Computed edits to a minibinder against a glutaredoxin domain-containing protein from Chloroflexota

The binder covered a face of the target built from one helix and the loops around it. The helix offered a proline, a threonine and a leucine, with arginines and an aspartate nearby. The loop leading into it exposed threonine, serine, glycine and cysteine, and the C-terminal tail added a glutamate, a tryptophan, a valine and a leucine. The surface was therefore mixed: greasy patches bordered by charge, with a small polar loop at one side. The target was a glutaredoxin domain-containing protein from Chloroflexota, possibly one domain of a longer chain, and glutaredoxins are small thiol-disulfide redox proteins. Structures and outcomes alike were computed, not measured: each change in binding reflects how a structure prediction model rated that variant's interface.

Target sequence: MPLTLVMINRTSGCPQSTLARRILDDLGVDYVEQHYDVDPAVRERLLRWTGFLSIPTLYVADGDPAQPISPPEPITPGTSPRGIDRGSMLTEPSTDQLLAWLRKHGLTRASEWVLG

Starting binder sequence: NKKKKKKKKKLKLKRIKRILKDLKKEQKKSKKNFKKAKKKVKRMEKKARNSDSMKDYKEYLEELEDFQDMRKNLEKHYDVYQQFKKKYKKLKQ

Backbone model:
């Protein structure tokens, strides 16, 4: 089964999600977008995984887009998952963090994506 | 090498310009949704006040919270747009 990149957003605009989408499109990385403000199951999973409604949250799935390829690495309870590489999952990344994470999973070969 | 540096700068400017276009598009959509949400919250406030119902009041508070989140997101959108606009002007100099 080929890997599937999933990005959890909401349907009403979020600038961080807009930026992440632009990066993925520019790099030619295919992804499936899920919206927590439309799908209650997506909302429940996002809360369970991040402790908040933190977007964008990206993860790598294998076959079932509801299942990350591995459980996201635990973080200290009550702390923000922002920018932390949790293995299969990455929440609210910087451009550099997103690129590094995508390369780690073999989803892009790009060495840089330019944001001054 | 001078050629490589100039080509890299041109690519950077192009990408920032596309980001600004994307952000502007989403900002317009967000403003439209914000106006709709503002009207909805106003209607629910009036209903709760007129009915003197705890159920209506709780529903109003939930919508008000969602509206306030939408307002914060719109403000964040403006800030991020200005940041990239500033980056573009600085790089083009």
């Amino acid at each position: 089964m080929p890997l599937t990149l999933v990005m959890i957003n909401r349907t009403s605009g979020c600038p961080q999600s807009t930026l992440a989408r632009r990066i993925l499109d520019d790099l030619g990385v295919d992804y499936v977008e899920q919206h927590y403000d439309v799908d209650p199951a997506v909302r429940e999973r996002l809360l369970r995984w991040t402790g908040f409604l933190s977007i964008p949250t990206l993860y790598v799935a294998d076959g079932d887009p509801a299942q990350p390829i591995s459980p996201p690495e635990p973080i200290t309870p009550g702390t923000s998952p922002r920018g932390i590489d949790r293995g299969s999952m990455l929440t609210e990344p910087s451009t550099d963090q997103l690129l590094a994470w995508l390369r780690k999973h073999g989803l892009t070969r790009a060495s840089e994506w330019v944001l001054g | 090498n001078k050629k490589k540096k100039k080509k890299k700068k041109k690519l950077k400017l192009k990408r920032i310009k596309r980001i600004l276009k994307d952000l502007k598009k989403e900002q317009k959509k967000s403003k439209k949704n914000f106006k709709k949400a503002k009207k909805k919250v106003k209607r629910m406030e009036k209903k709760a006040r007129n009915s003197d119902s705890m159920k209506d009041y709780k529903e109003y508070l939930e919508e008000l919270e969602d509206f306030q989140d939408m307002r914060k997101n719109l403000e964040k959108h403006y800030d991020v747009y200005q940041q990239f606009k500033k980056k573009y002007k600085k790089l083009k100099q």

Two helices of the 93-residue binder made the starting contacts. On helix 1, binder Ile19 lay against target Leu19, Trp113 and Leu115, and binder Leu23 against target Pro15 and Thr18. Around them, binder Lys8 paired with target Glu112, binder Arg18 with target Asp26, and binder Asp22 with target Arg22. On helix 2, binder Lys76, His77 and Val80 met target Pro15, and binder Phe84 reached target Leu19 and Leu115. Each mutant below was compared with the working design, meaning the best one found up to that point.

The edit Val80→Phe, on helix 2 of the binder, was predicted to be neutral, and the working design stayed as it was. Val80 had rested against target Pro15; Phe80 kept that contact and added target Gln16. Binder Ser30 also gained a hydrogen bond to the backbone of target Gly13. The larger ring probably added little because the proline was already covered.

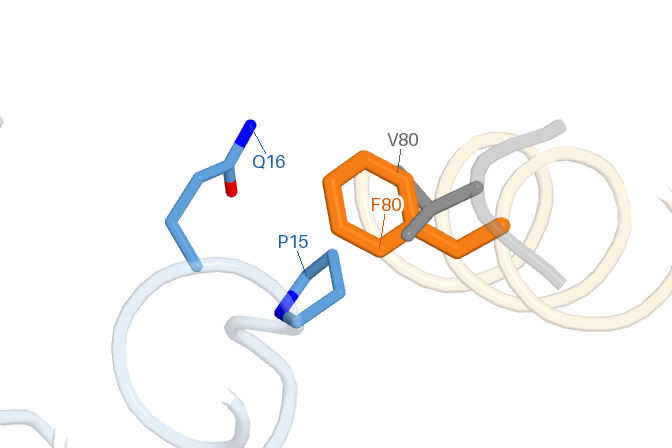
Close-up of Val80→Phe, with the old side chain in gray, the new one in orange, and target residues Pro15 and Gln16 in blue. The close-ups each come from a single predicted structure, whose polar contacts are dashed; the text goes by what most predictions agree on, which may be fewer bonds.

In the next mutant, Ser30→Asn on helix 1 of the binder, the edit was favored by the calculation and became part of the working design. Ser30 had made only slight contact with target Gly13. Asn30 lay against target Ser12 and hydrogen-bonded to the backbone of Gly13, while binder Glu26 now touched Gly13 and binder Asn73 and His77 touched target Cys14. A longer polar side chain plausibly suited this small, polar loop better than serine did.

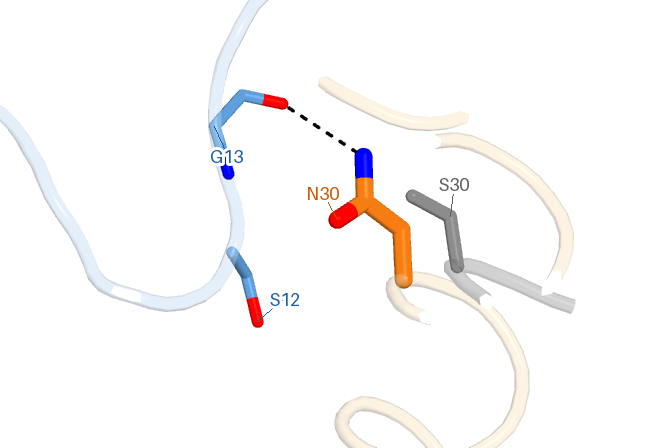
Close-up of Ser30→Asn, with target residues Ser12 and Gly13.

Asn33→Glu, further along helix 1 of the binder, made no real difference in the calculation and was not carried forward. Asn33 had hydrogen-bonded to target Ser12, whereas Glu33 only grazed that residue. The lost hydrogen bond was apparently not critical to the predicted interface.

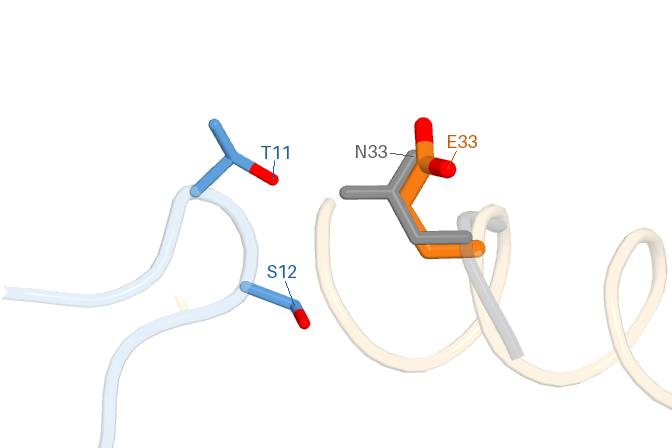
Close-up of Asn33→Glu, with target residues Thr11 and Ser12.

The calculation neither favored nor disfavored Arg15→Leu, on helix 1 of the binder, so arginine was kept. Arg15 had lain against target Trp113 and hydrogen-bonded to the backbone of Val114. Leu15 instead touched target Arg22 and Val114, and binder Glu26 lost its contact with Gly13. Greasy contact with Val114 may have offset the polar contact that was lost.

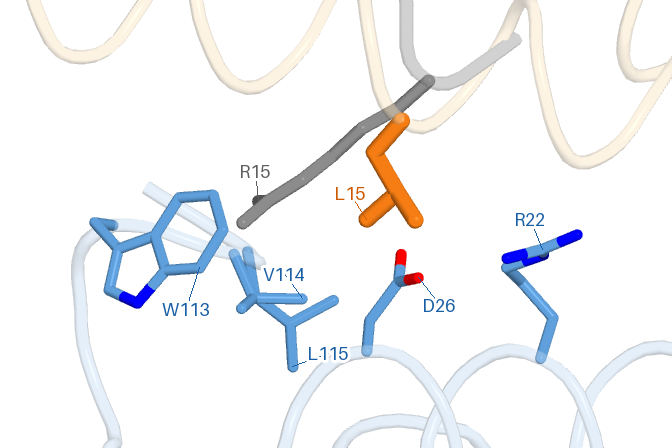
Close-up of Arg15→Leu, with target residues Arg22, Asp26, Trp113, Val114 and Leu115.

Leu23→Ser, on helix 1 of the binder, was strongly disfavored by the calculation, and the edit was dropped. Leu23 had sat against target Pro15 and Thr18. With Ser23, the model no longer placed the binder with confidence, so no new contacts can be read. Serine is smaller and more polar, and probably could not replace the greasy contact leucine made with the proline.

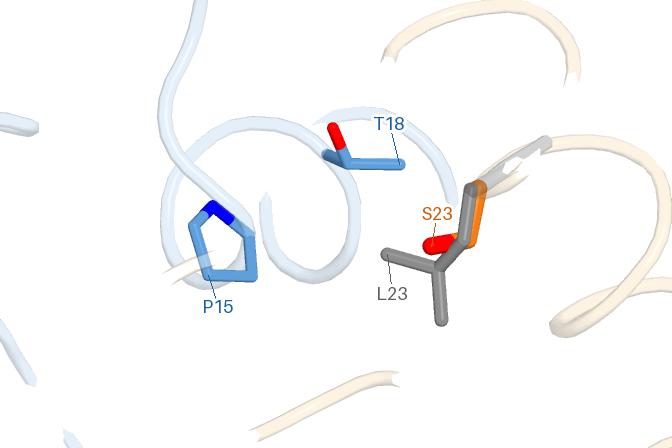
Close-up of Leu23→Ser, laid onto the earlier design's pose, with target residues Pro15 and Thr18.

A single edit one position earlier on helix 1 of the binder, Asp22→Trp, was predicted to be highly deleterious, and aspartate stayed. Asp22 had formed a salt bridge with target Arg22. Tryptophan carries no charge to answer that arginine and is far bulkier, which may be why the model lost a dependable placement for the mutant.

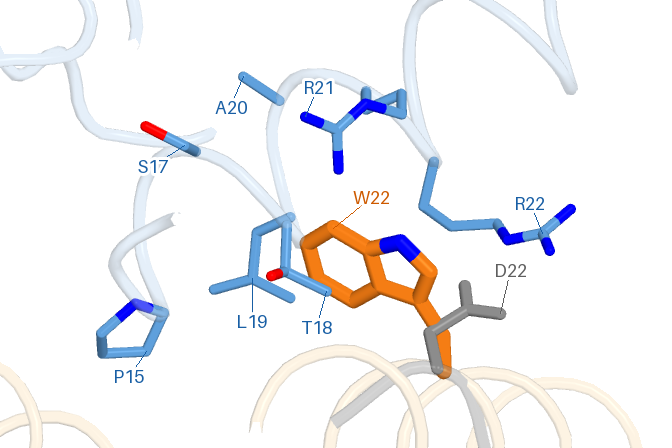
Close-up of Asp22→Trp, laid onto the earlier design's pose, with target residues Pro15, Ser17, Thr18, Leu19, Ala20, Arg21 and Arg22.

Arg18→Glu, on helix 1 of the binder, was predicted to be neutral, and the working design was unchanged. Arg18 had paired with target Asp26 while lying close to the like-charged target Arg22. Glu18 reversed the arrangement, pairing with Arg22 and sitting near the like-charged Asp26. Elsewhere, binder Lys12 gained target Leu115, while binder Glu26 and Asn73 lost their contacts with Gly13 and Cys14. One attraction was exchanged for another, which fits the level result.

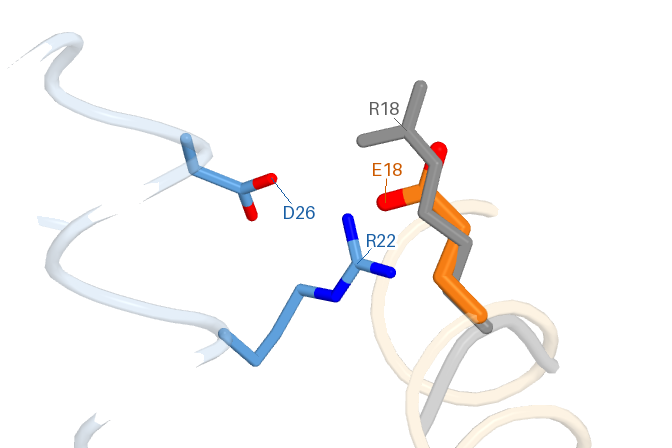
Close-up of Arg18→Glu, with target residues Arg22 and Asp26.

On helix 2 of the binder, Glu62→Pro was also neutral by the calculation and was not kept. Glu62 had paired with target Arg43, and Pro62 made no lasting contact with the target. Binder Lys12 gained target Leu115. That outer salt bridge seemingly contributed little to the predicted binding.

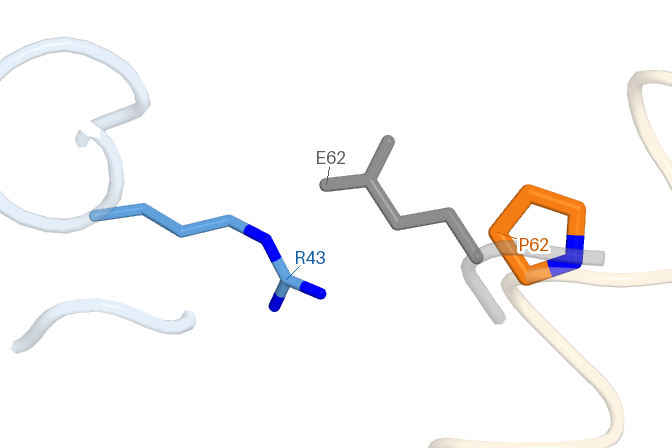
Close-up of Glu62→Pro, with target residue Arg43.

The mutant Glu26→Met, on helix 1 of the binder, ranked level with the working design in the prediction, which kept its glutamate. Glu26 had touched target Gly13 and hydrogen-bonded to its backbone. Met26 retained the touch but not the hydrogen bond, and binder Lys29 lost its own hydrogen bond to the backbone of target Thr11. The contacts alone do not explain why these losses cost nothing.

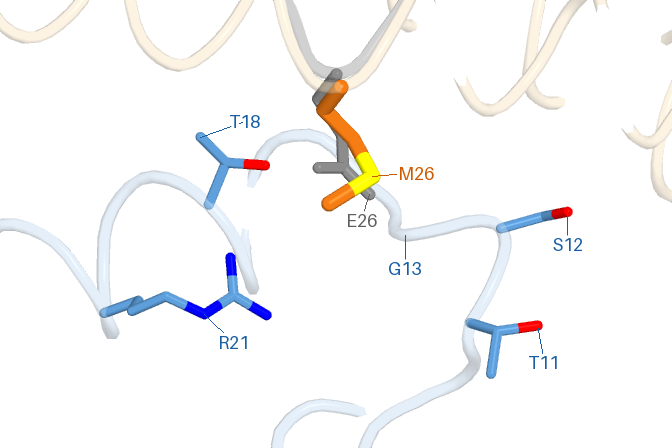
Close-up of Glu26→Met, with target residues Thr11, Ser12, Gly13, Thr18 and Arg21.

Arg15→Ile, a second edit at that helix 1 position of the binder, was again predicted to be neutral and was not carried forward. Ile15 lay against target Trp113, Val114 and Leu115, giving up the hydrogen bond to the Val114 backbone, and binder Phe84 lost its contact with Leu115. As with leucine, greasy contact may simply have replaced what arginine already supplied.

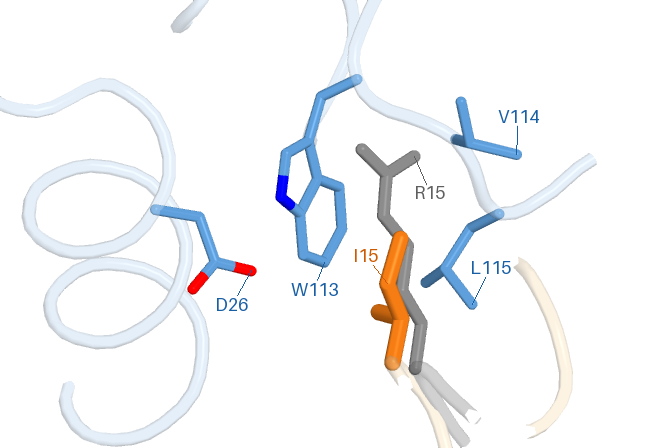
Close-up of Arg15→Ile, with target residues Asp26, Trp113, Val114 and Leu115.

Arg18→Lys, on helix 1 of the binder, was predicted to be beneficial and entered the working design. Lys18 kept every contact of Arg18: the salt bridge with target Asp26, the touch on Arg22 and the nearness of two positive charges. The only listed gain was binder Lys12 against target Leu115. That same gain accompanied neutral mutants, so the contacts do not account for the improvement.

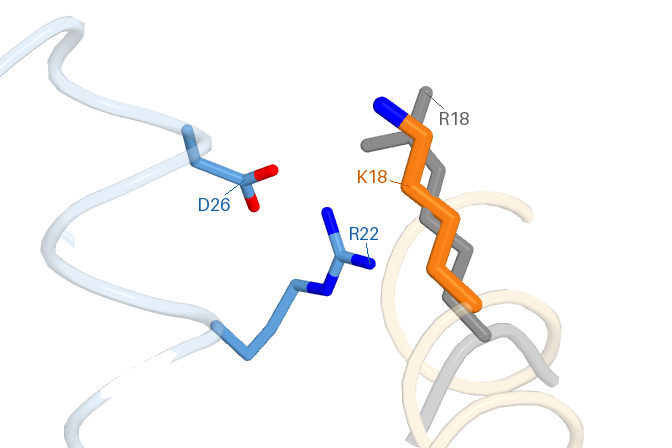
Close-up of Arg18→Lys, with target residues Arg22 and Asp26.

The edit His77→Phe, on helix 2 of the binder, was favored by the calculation and was carried forward. His77 had touched target Cys14 and Pro15 and hydrogen-bonded to the backbone of Gly13. Phe77 lost the hydrogen bond but lay against all three residues. Binder Lys8 regained its salt bridge with target Glu112, and binder Lys29 touched target Ser12. A greasier ring probably suited the cysteine and proline better.

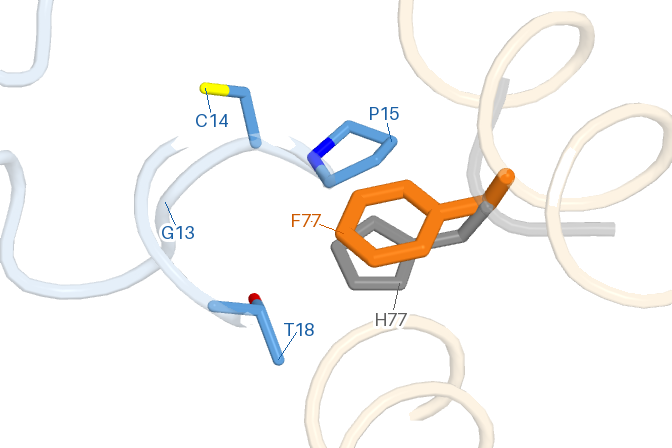
Close-up of His77→Phe, with target residues Gly13, Cys14, Pro15 and Thr18.

Three edits on helix 2 of the binder came together in one mutant, Glu62→Phe, Asp66→Val and Asn73→Ser. The set was predicted to be beneficial and joined the working design. Glu62, by then without a lasting target contact, became a phenylalanine lying against target Tyr36, Arg43 and Leu53. Val66 lightly touched target Arg10, Tyr36 and Asp37, where Asp66 had made no steady contact. Ser73 exchanged a hydrogen bond to the Gly13 backbone for one to Arg10 and stayed against Cys14. Binder Asn30 also hydrogen-bonded to Arg10, binder Asn33 touched Ser12 and binder Glu65 touched Leu53, while binder Lys12 lost Leu115 and Gly116. New greasy contact around Tyr36 and Leu53 may have helped, but the edits were never separated, so none can be credited alone.

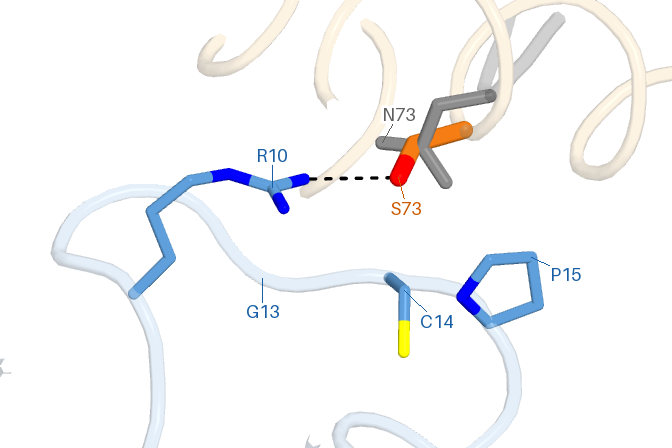
Close-up of Asn73→Ser from the three-edit mutant, with target residues Arg10, Gly13, Cys14 and Pro15.

Another mutant combined Leu23→Thr and Asn30→Tyr on helix 1 of the binder with Phe77→Val on helix 2. It was predicted to be severely deleterious, and all three edits were dropped. Leu23 had covered target Pro15 and Thr18, Asn30 had bonded to Arg10 and the Gly13 backbone while touching Ser12, and Phe77 had covered Gly13, Cys14 and Pro15. No trustworthy placement remained for the mutant. Losing leucine at position 23 could be enough, given the serine result, but the individual effects cannot be separated here.

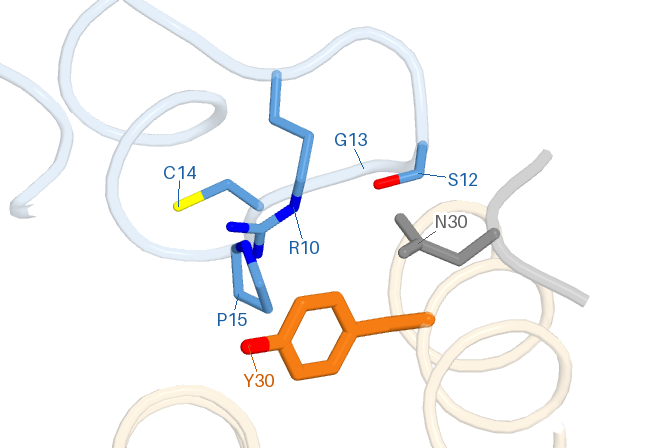
Close-up of Asn30→Tyr from the three-edit mutant, with target residues Arg10, Ser12, Gly13, Cys14 and Pro15.

Glu65→Lys, on helix 2 of the binder, was predicted to be neutral, leaving the working design in place. Glu65 had lain against target Leu53, which Lys65 met only lightly. Binder Lys12 gained Leu115 and binder Phe62 gained Asp37. Because leucine is uncharged, the reversed charge may have mattered little at this contact.

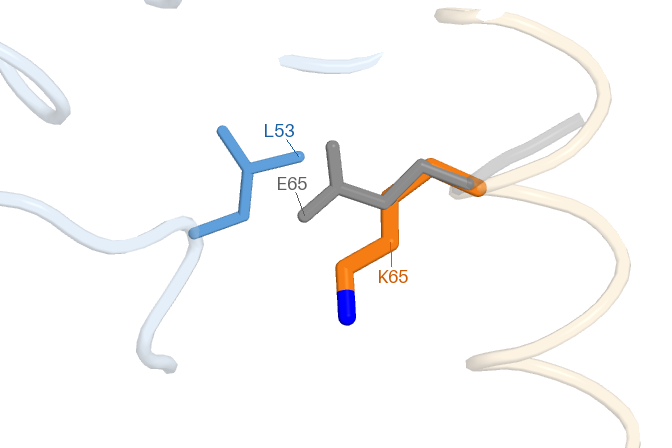
Close-up of Glu65→Lys, with target residue Leu53.

With Leu23→Arg, on helix 1 of the binder, the calculation strongly disfavored the mutant, and leucine was retained. The contact of Leu23 with target Pro15 and Thr18 was again at stake, and the model again found no placement it could support. A long, charged side chain was probably a poor substitute for leucine beside the proline.

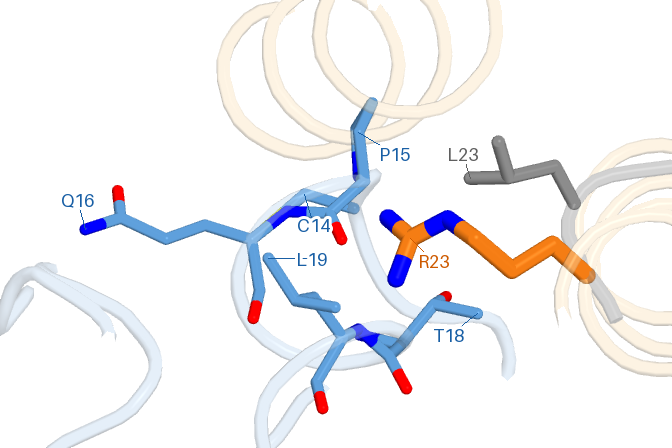
Close-up of Leu23→Arg, laid onto the earlier design's pose, with target residues Cys14, Pro15, Gln16, Thr18 and Leu19.

Lys25→Arg, on helix 1 of the binder, was predicted to be neutral and was not adopted. Neither lysine nor arginine made a steady contact with the target, and both are positively charged, so a level outcome is unsurprising.

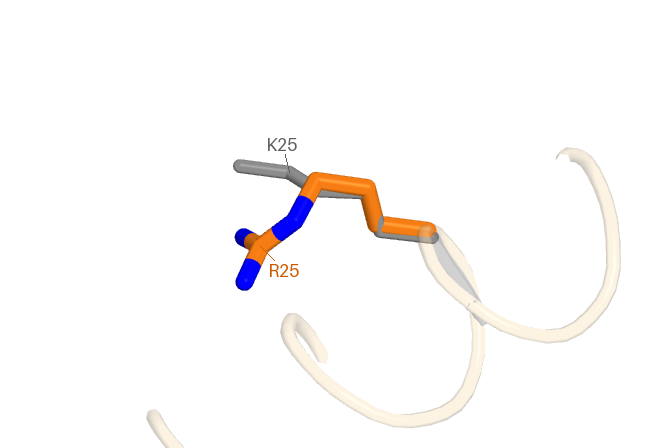
Close-up of Lys25→Arg, where no target residue is close enough to be drawn.

The overall best was the working design that carried Arg18→Lys, Ser30→Asn, Glu62→Phe, Asp66→Val, Asn73→Ser and His77→Phe. It was predicted to be far better than the starting design, with a confidently modelled interface.

Final binder sequence: NKKKKKKKKKLKLKRIKKILKDLKKEQKKNKKNFKKAKKKVKRMEKKARNSDSMKDYKEYLFELEVFQDMRKSLEKFYDVYQQFKKKYKKLKQ

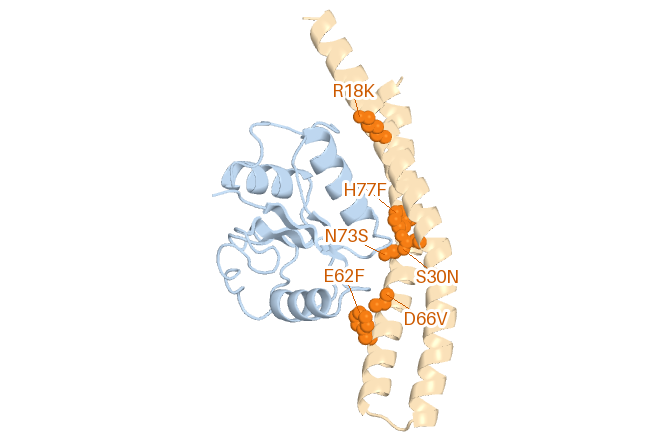
The whole final complex, with the target in pale blue, the binder in pale orange, and the side chains that differ from the start as orange spheres.

The predictions favor a binder that sets a greasy core against target Pro15, Leu19, Trp113 and Leu115. Binder position 23 most clearly carried the interface. It wanted leucine: serine and arginine each brought a large predicted loss, and threonine failed in company with other edits. Position 22 favored aspartate, which answers target Arg22, over a bulky, uncharged tryptophan. Binder Ile19 and Phe84 completed the core in the model but were never varied.

Beside the loop from target Ser12 to Cys14, asparagine was favored over serine at position 30, and phenylalanine over histidine at position 77. Tyrosine and valine at those positions appeared only in a failed combination, so their own effects remain unknown. Near target Tyr36 and Leu53, the set Phe62, Val66 and Ser73 was favored as a whole. At position 18, lysine was preferred to arginine, for reasons the contacts do not show, while glutamate merely matched arginine.

Other positions were more forgiving. Position 15 accepted arginine, leucine or isoleucine at no predicted cost, and single edits at positions 25, 26, 33, 65 and 80 changed little. What the predictions advise against most strongly is disturbing Leu23 or Asp22; extra contacts at the rim did not reliably bring a gain.